# Side-chain changes in a minibinder for a helix-turn-helix protein

The target is a DNA-binding helix-turn-helix protein from Ruminococcus callidus.

Target sequence: MVIFMELKDQLIKIRLSNNMSKKDVSIGAGIPYTTYIKYEYGERELGLNALQKLADFYGMTTDDILGRTNTSRESAKSTDYDLNPLEQVLLKKYVQLSEDHRDAVLELITDAVHSIDKQQ

Starting binder sequence: SEKMNMLIEIEIIEVLFEMLLSSIKDKKKKKEVDEKDDELLKIKKGFGKDPKKALKEARKLGKDVLDEFGPEIAPSLRKLEKELRKISGN

Structure prediction before any mutation:
């Protein structure tokens, strides 16, 4: 069974992994800004021309953009299966941090969870 | 380096805001978070001149946004808390 991953989250993951803004991708791929943000918001389906433009811009195959390659399958095999693409990006950045900066991030997220639990 | 750690921390806050934008369906709430995301981008653009100030501002903004909009990504926040504790041994 193929693990379903929403394409919008995959687009966001790829952009954030390249440290780019939505405008950077719009300009670089030659996709109008308002159209590109609709792809990331899931408000517009990614067509074949846009898919090809993104693949060319990032230097990736269309299957890489779609998350349908051996690399994508190996990632699912070798890591936690419960993580969506944005959670994966966050964890990947977190492991790069020194202990003090890890503590700061964990505190931020812990405080947010605590705040949510208090509202129950 | 310390400068790199500060930048990565800001990038993590950016990912949290993108999680919010991905989850929020309400146009008004999404616009509010999008405005905060733009503010974070401006903070990040000032990083090179004053990294400590940029990090301080990003942390404050991140806390304020999560205090208001955190419920929109509660499942992700709970999962992340568990996974981050595993990584750090806490």
């Amino acid at each position: 069974m193929v693990i379903f991953m929403e394409l919008k989250d995959q687009l966001i993951k790829i952009r954030l992994s390249n440290n780019m803004s939505k405008k950077d991708v719009s300009i670089g791929a030659g996709i109008p800004y308002t159209t590109y943000i609709k792809y990331e918001y899931g408000e517009r389906e990614l067509g074949l021309n846009a898919l090809q433009k993104l693949a060319d811009f990032y230097g990736m195959t269309t299957d890489d953009i779609l998350g349908r390659t051996n690399t994508s399958r190996e990632s699912a095999k070798s890591t936690d299966y419960d993580l969506n693409p944005l959670e994966q990006v966050l964890l990947k950045k977190y492991v790069q941090l020194s202990e003090d900066h890890r503590d700061a991030v964990l505190e931020l997220i812990t405080d947010a969870v605590h705040s949510i639990d208090k509202q129950q | 380096s310390e400068k790199m750690n500060m930048l990565i921390e800001i990038e993590i806050i950016e990912v949290l805001f993108e999680m919010l934008l991905s989850s929020i369906k309400d146009k008004k709430k999404k616009k509010e978070v999008d405005e905060k995301d733009d503010e974070l981008l401006k903070i990040k653009k000032g990083f090179g001149k004053d990294p400590k100030k940029a990090l301080k501002e990003a942390r404050k903004l991140g806390k304020d946004v999560l205090d208001e909009f955190g419920p929109e990504i509660a499942p992700s926040l709970r999962k992340l808390e568990k996974e981050l504790r595993k990584i750090s041994g806490n």

Every structure and outcome here is a computer prediction, with no laboratory measurement behind it.

## 1. Candidate D34Q/E83K

D34Q/E83K leaves predicted binding about the same. In binder helix 2, D34 only grazes the target's K22 and Y41, while Q34 hydrogen-bonds to Y41. In helix 3, E83 rests on target L91 but lies near the similarly negative D80. Lysine reverses that charge, forming salt bridges with target D80 and D82 and trading L91 for L83. Exposed salt bridges compete with water, which may explain why the better charge match brings no gain. The starting design remains the incumbent, the best so far.

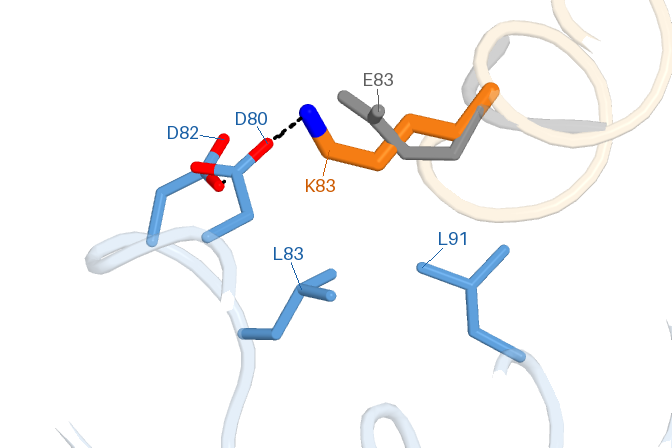
E83K is shown with target D80, D82, L83 and L91, with the old side chain in gray, the new one in orange and the target's residues in blue. Dashes in these pictures mark polar contacts in a single prediction; the text goes by what most predictions agree on, which may be fewer bonds.

## 2. Candidate E2L/I8N

With E2L/I8N, both in binder helix 1, predicted binding hardly moves. E2 hydrogen-bonds to target H101, whereas leucine finds no lasting partner. I8 lies against target K93, Q96 and L97, and the polar asparagine merely brushes the last two. Binder N5 adds a hydrogen bond to target S98 but leaves L97. The original contacts at positions 2 and 8 appear dispensable, and the incumbent stays.

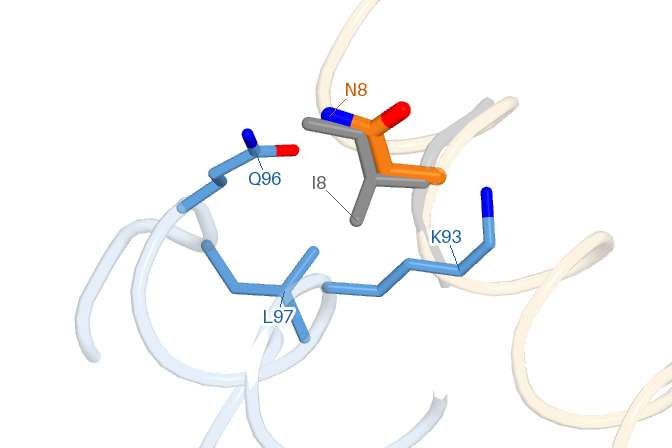
I8N is shown beside target K93, Q96 and L97.

## 3. Candidate E81Q/L84H

E81Q/L84H, a pair in helix 3, makes no real difference to predicted binding. Glutamine preserves the hydrogen bond from position 81 to target T110, an interaction that needs no charge. L84 sits among target L91, Y94 and L106. Histidine gives up L91 but keeps the other two and hydrogen-bonds to Y94, perhaps offsetting the lost nonpolar contact. Neither substitution is kept.

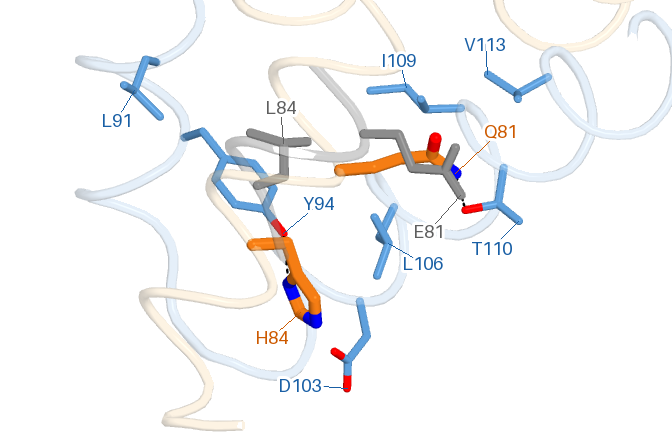
L84H and E81Q appear with target L91, Y94, D103, L106, I109, T110 and V113.

## 4. Candidate E9H/L80H

For E9H/L80H, predicted binding is again level with the incumbent. In helix 1, histidine retains the glutamate's hydrogen bond to target H101 and its contact with V105, and also reaches A104. In helix 3, L80 touches target E87, L90, L91 and I109, but H80 holds only E87 and L90. New contacts from binder I13 to target L108 and binder R59 to target A104 may balance the losses. The incumbent is unchanged.

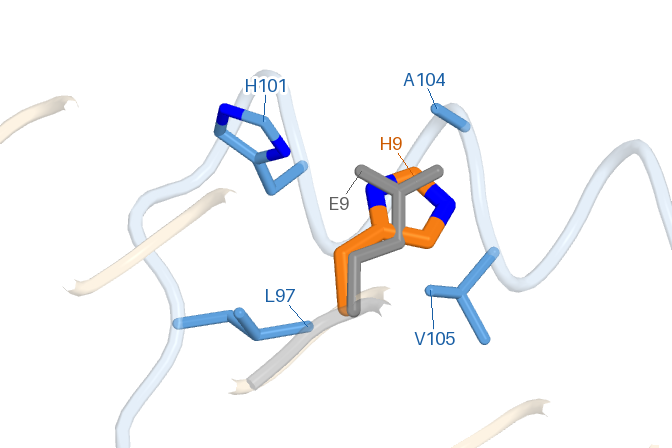
E9H is drawn with target L97, H101, A104 and V105.

## 5. Candidate E2Y/K30R

E2Y/K30R gives stronger predicted binding. At the start of helix 1, tyrosine loses the glutamate's hold on target H101 and makes no stable contact of its own. In helix 2, K30 leans on target Y41; arginine does too, and adds a salt bridge to E43. Its flat, positive tip suits an aromatic ring with an acid nearby. That makes R30 the likelier contributor, although the pair is not separated and binder N5 also gains a hydrogen bond to target S98. This candidate becomes the incumbent.

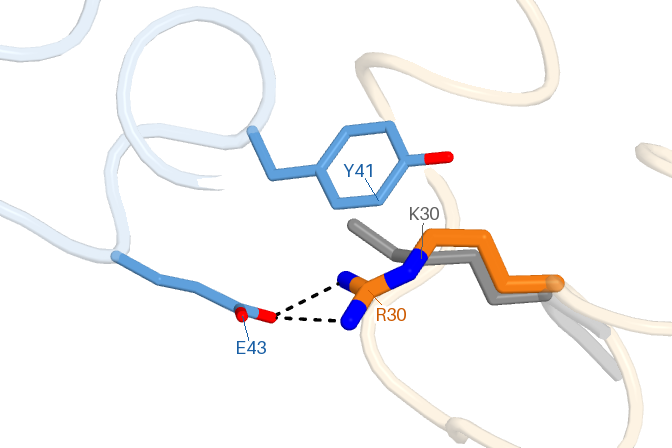
K30R is shown next to target Y41 and E43.

## 6. Candidate E9P/K25A

Predicted binding is weaker with E9P/K25A. K25, in a binder loop, only skims target Y41, so alanine removes little visible contact. P9 touches target L97 and H101 but loses the glutamate's hydrogen bond to H101 and its contact with V105. Nearby, binder N5 lets go of target L97 and S98. Proline lacks the backbone NH that a helix needs, so it may distort helix 1, which would fit the tolerance of histidine here. Both substitutions are discarded.

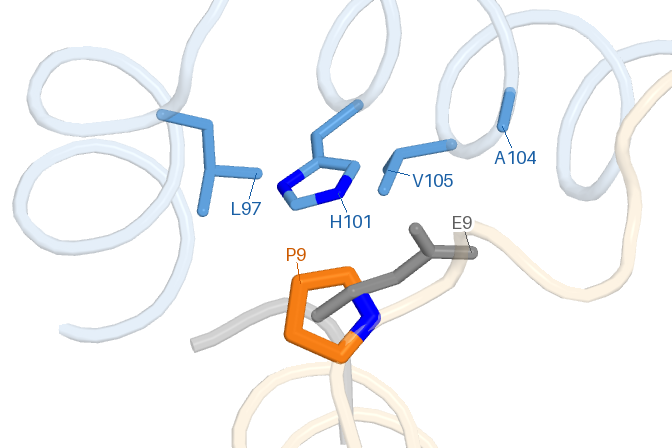
E9P appears alongside target L97, H101, A104 and V105.

## 7. Candidate D34F/S76A

D34F/S76A neither strengthens nor weakens predicted binding. In helix 2, phenylalanine replaces the aspartate's faint contacts with a nonpolar one against target I37. In helix 3, alanine lacks the hydroxyl through which S76 hydrogen-bonds to target E87. A gain and a loss may cancel, or both may be minor. The incumbent stands.

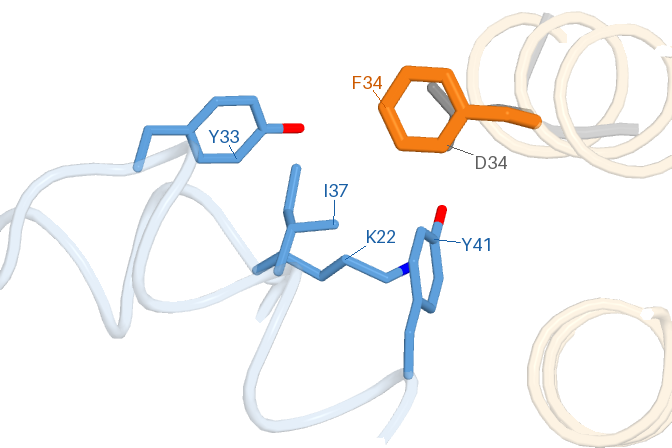
D34F is shown among target K22, Y33, I37 and Y41.

## 8. Candidate N5F/E83Q

N5F/E83Q matches the incumbent in predicted binding. In helix 1, N5 contacts target L97 and H101 and hydrogen-bonds to S98. Phenylalanine cannot make those bonds but covers the same residues, so surface contact may stand in for polar pairing. In helix 3, glutamine rests on target L91 just as glutamate does. Nothing is carried forward.

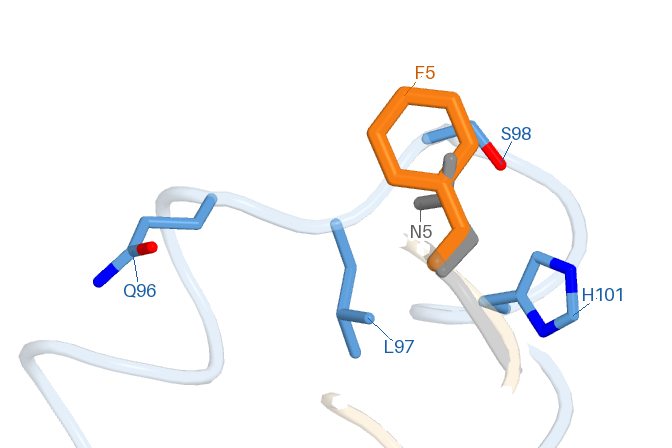
N5F is drawn against target Q96, L97, S98 and H101.

## 9. Candidate D37L/L77V

With D37L/L77V, predicted binding is stronger. In helix 2, leucine gives up the salt bridge between D37 and target K22. In helix 3, L77 only loosely meets the target, whereas the shorter valine settles against A112, V113 and I116. Binder L16 and L84 also come into contact with target I109. A closer fit along this nonpolar helix face is a possible explanation, but the effect of V77 cannot be separated from that of L37. Both join Y2 and R30 in the new incumbent.

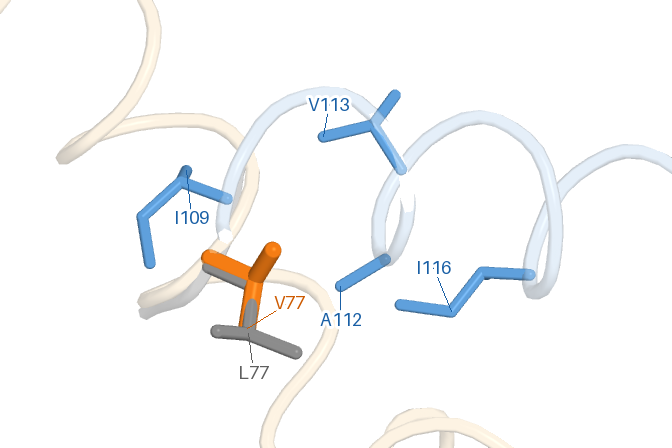
L77V is shown with target I109, A112, V113 and I116.

## 10. Candidate E18Q/R85I

E18Q/R85I makes predicted binding weaker. E18, in helix 1, forms salt bridges with target R15 and K22, despite the negative E40 nearby. Neutral glutamine hydrogen-bonds to R15 and touches target I12 and L16, but the charge pairing is gone. In helix 3, isoleucine keeps the contact of R85 with target L106 while losing its hydrogen bond to T110. Either loss could matter, and the incumbent keeps E18 and R85.

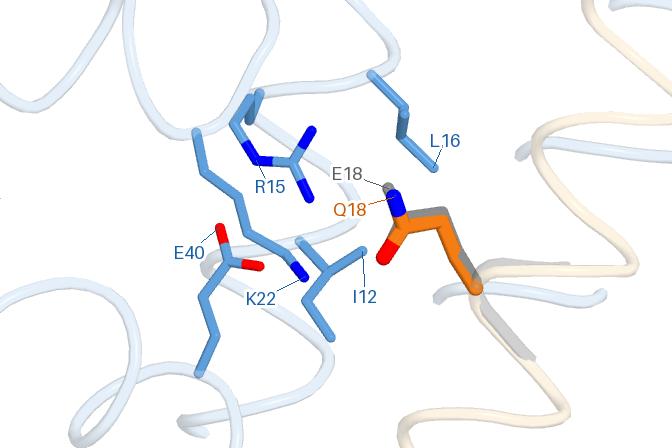
E18Q appears with target I12, R15, L16, K22 and E40.

## 11. Candidate L16M/R30E

Under L16M/R30E, predicted binding comes out weaker. In helix 1, binder L16 touches target L90 and I109, while the more flexible methionine exchanges L90 for L108. In helix 2, glutamate loses the contact with target Y41 and turns the salt bridge with E43 into a meeting of negative charges. Repulsion is a plausible cause and agrees with candidate 5, although methionine may share the responsibility. The pair is dropped.

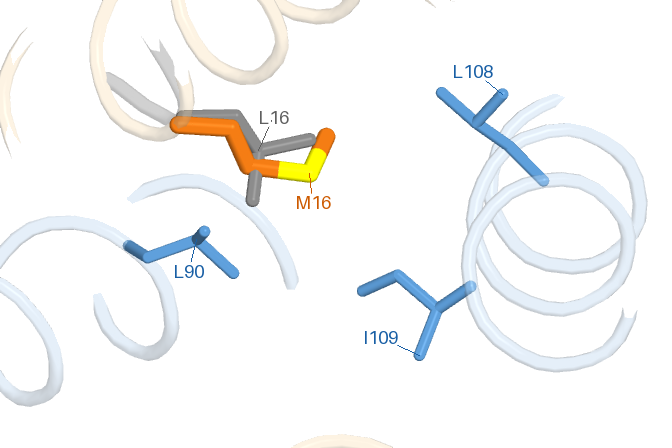
L16M is shown near target L90, L108 and I109.

## 12. Candidate E14Q/V77L

E14Q/V77L has no clear effect on predicted binding. Position 14, in helix 1, scarcely reaches target L16 with either side chain. Restoring leucine at 77 exchanges contacts with target A112, V113 and I116 for one with I109, which binder L16 and L84 now leave. Unless Q14 compensates, this suggests that valine alone does not account for the gain in candidate 9. The incumbent retains E14 and V77.

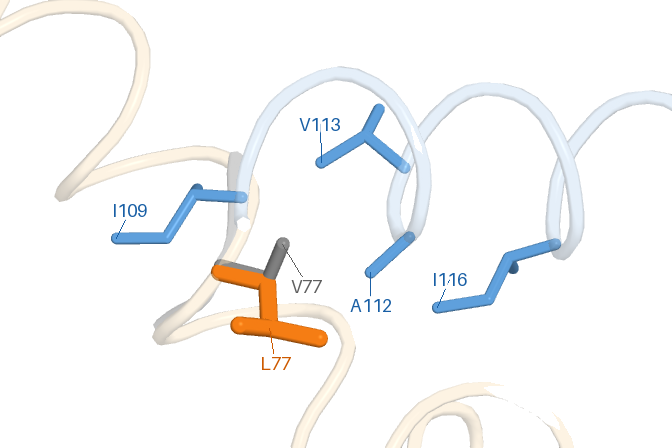
V77L is drawn beside target I109, A112, V113 and I116.

## 13. Candidate N5Y/I8S

Predicted binding holds steady with N5Y/I8S, both in helix 1. Tyrosine behaves like the earlier phenylalanine, lying across target L97, S98 and H101 without the asparagine's hydrogen bonds. The small serine withdraws from target K93 and Q96 and only grazes L97. As in candidate 2, the bulk of I8 seems optional. The incumbent carries on.

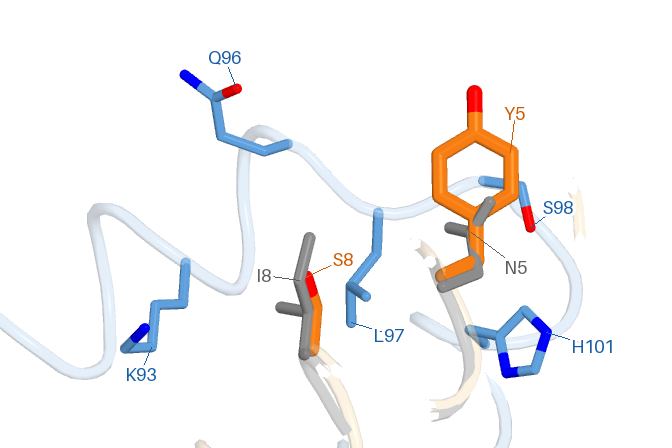
N5Y and I8S are shown with target K93, Q96, L97, S98 and H101.

## 14. Candidate L21F/V77T

The pair L21F/V77T yields weaker predicted binding. In helix 1, L21 hardly reaches target K22 and Y41, while the larger phenylalanine presses against both. Threonine has nearly the shape of valine but swaps a methyl for a hydroxyl, and it makes only faint contact with target I109, A112 and V113. A hydroxyl facing nonpolar residues may be costly, or the new ring may crowd its neighbors. Neither substitution is adopted.

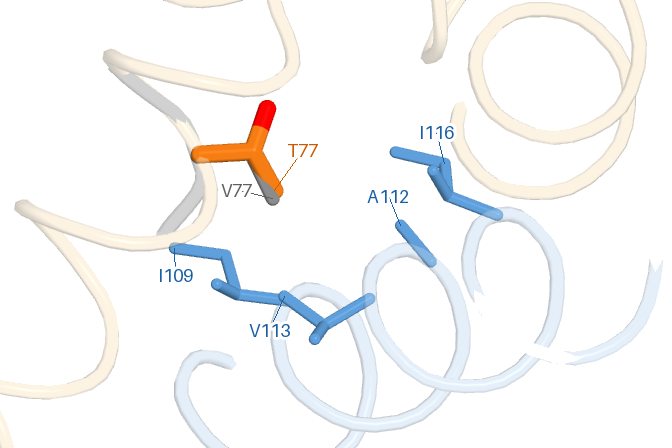
V77T appears next to target I109, A112, V113 and I116.

## 15. Candidate V77G/L80D

V77G/L80D, both in helix 3, leaves predicted binding essentially unchanged. Glycine removes the side chain that meets target A112, V113 and I116. Aspartate at binder position 80 still touches target E87 and L90, but loses L91 and brings a negative charge near E87. Binder D34 gains a salt bridge to target K22, and binder K44 a hydrogen bond to target N19, yet the contacts do not readily explain this tolerance. Lost contact at 77 alone is thus a poor explanation for candidate 14. The incumbent remains.

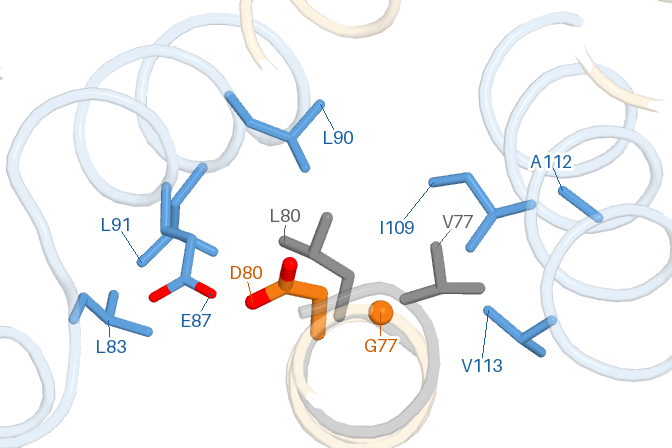
L80D and V77G are shown with target L83, E87, L90, L91, I109, A112 and V113.

## 16. Candidate E81R/I87L

For E81R/I87L, also in helix 3, predicted binding stays where it was. Arginine lies against target T110 and V113 without the glutamate's hydrogen bond to T110, and binder R85 loses its bond to T110 too. Leucine covers target Y94 and V95 as isoleucine does. Hydrogen bonds to T110 therefore look optional, which points tentatively to E18Q in candidate 10. The incumbent is kept.

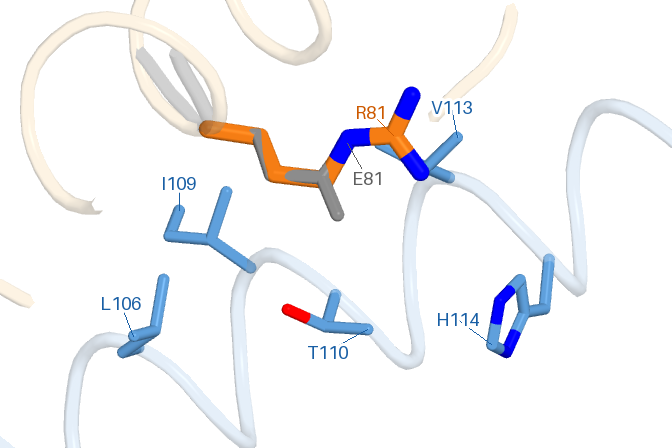
E81R is drawn with target L106, I109, T110, V113 and H114.

## What the predictions favor

The best design is candidate 9, which carries E2Y/K30R/D37L/L77V and has stronger predicted binding than the start.

Final binder sequence: SYKMNMLIEIEIIEVLFEMLLSSIKDKKKRKEVDEKLDELLKIKKGFGKDPKKALKEARKLGKDVLDEFGPEIAPSVRKLEKELRKISGN

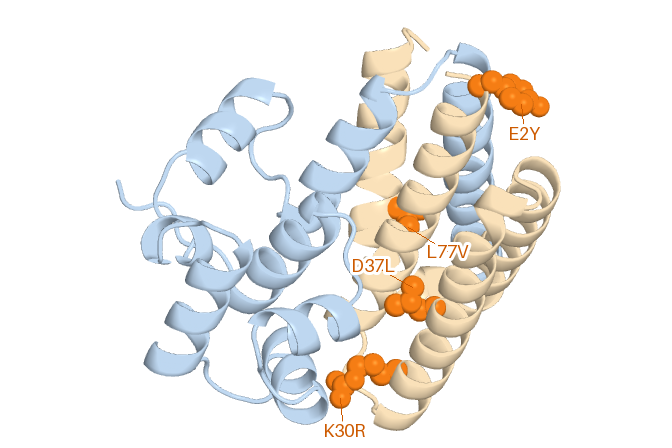
The whole final complex shows the target in pale blue and the binder in pale orange, with side chains that differ from the start as orange spheres.

Binder helices 1 and 3 carry most of the modelled interface, covering a largely nonpolar target surface from L86 to I116. Hydrophobic side chains at binder positions 12, 15, 16, 19, 66, 84 and 87 suit it, although several were never varied and 84 also accepts histidine. Valine fits at 77, but leucine and glycine are tolerated. Positions 5, 8, 80, 81 and 83 accept quite different side chains.

On the target's polar side, the predictions favor arginine at binder position 30, facing target Y41 and E43, and an acid at 18, facing target R15 and K22. The salt bridge from binder position 37 appears unnecessary.

The changes to avoid are an acid at binder position 30, proline at 9 within helix 1, loss of the charge at 18, and the combination of F21 with T77. Because every substitution came with a partner, each of these preferences remains an inference.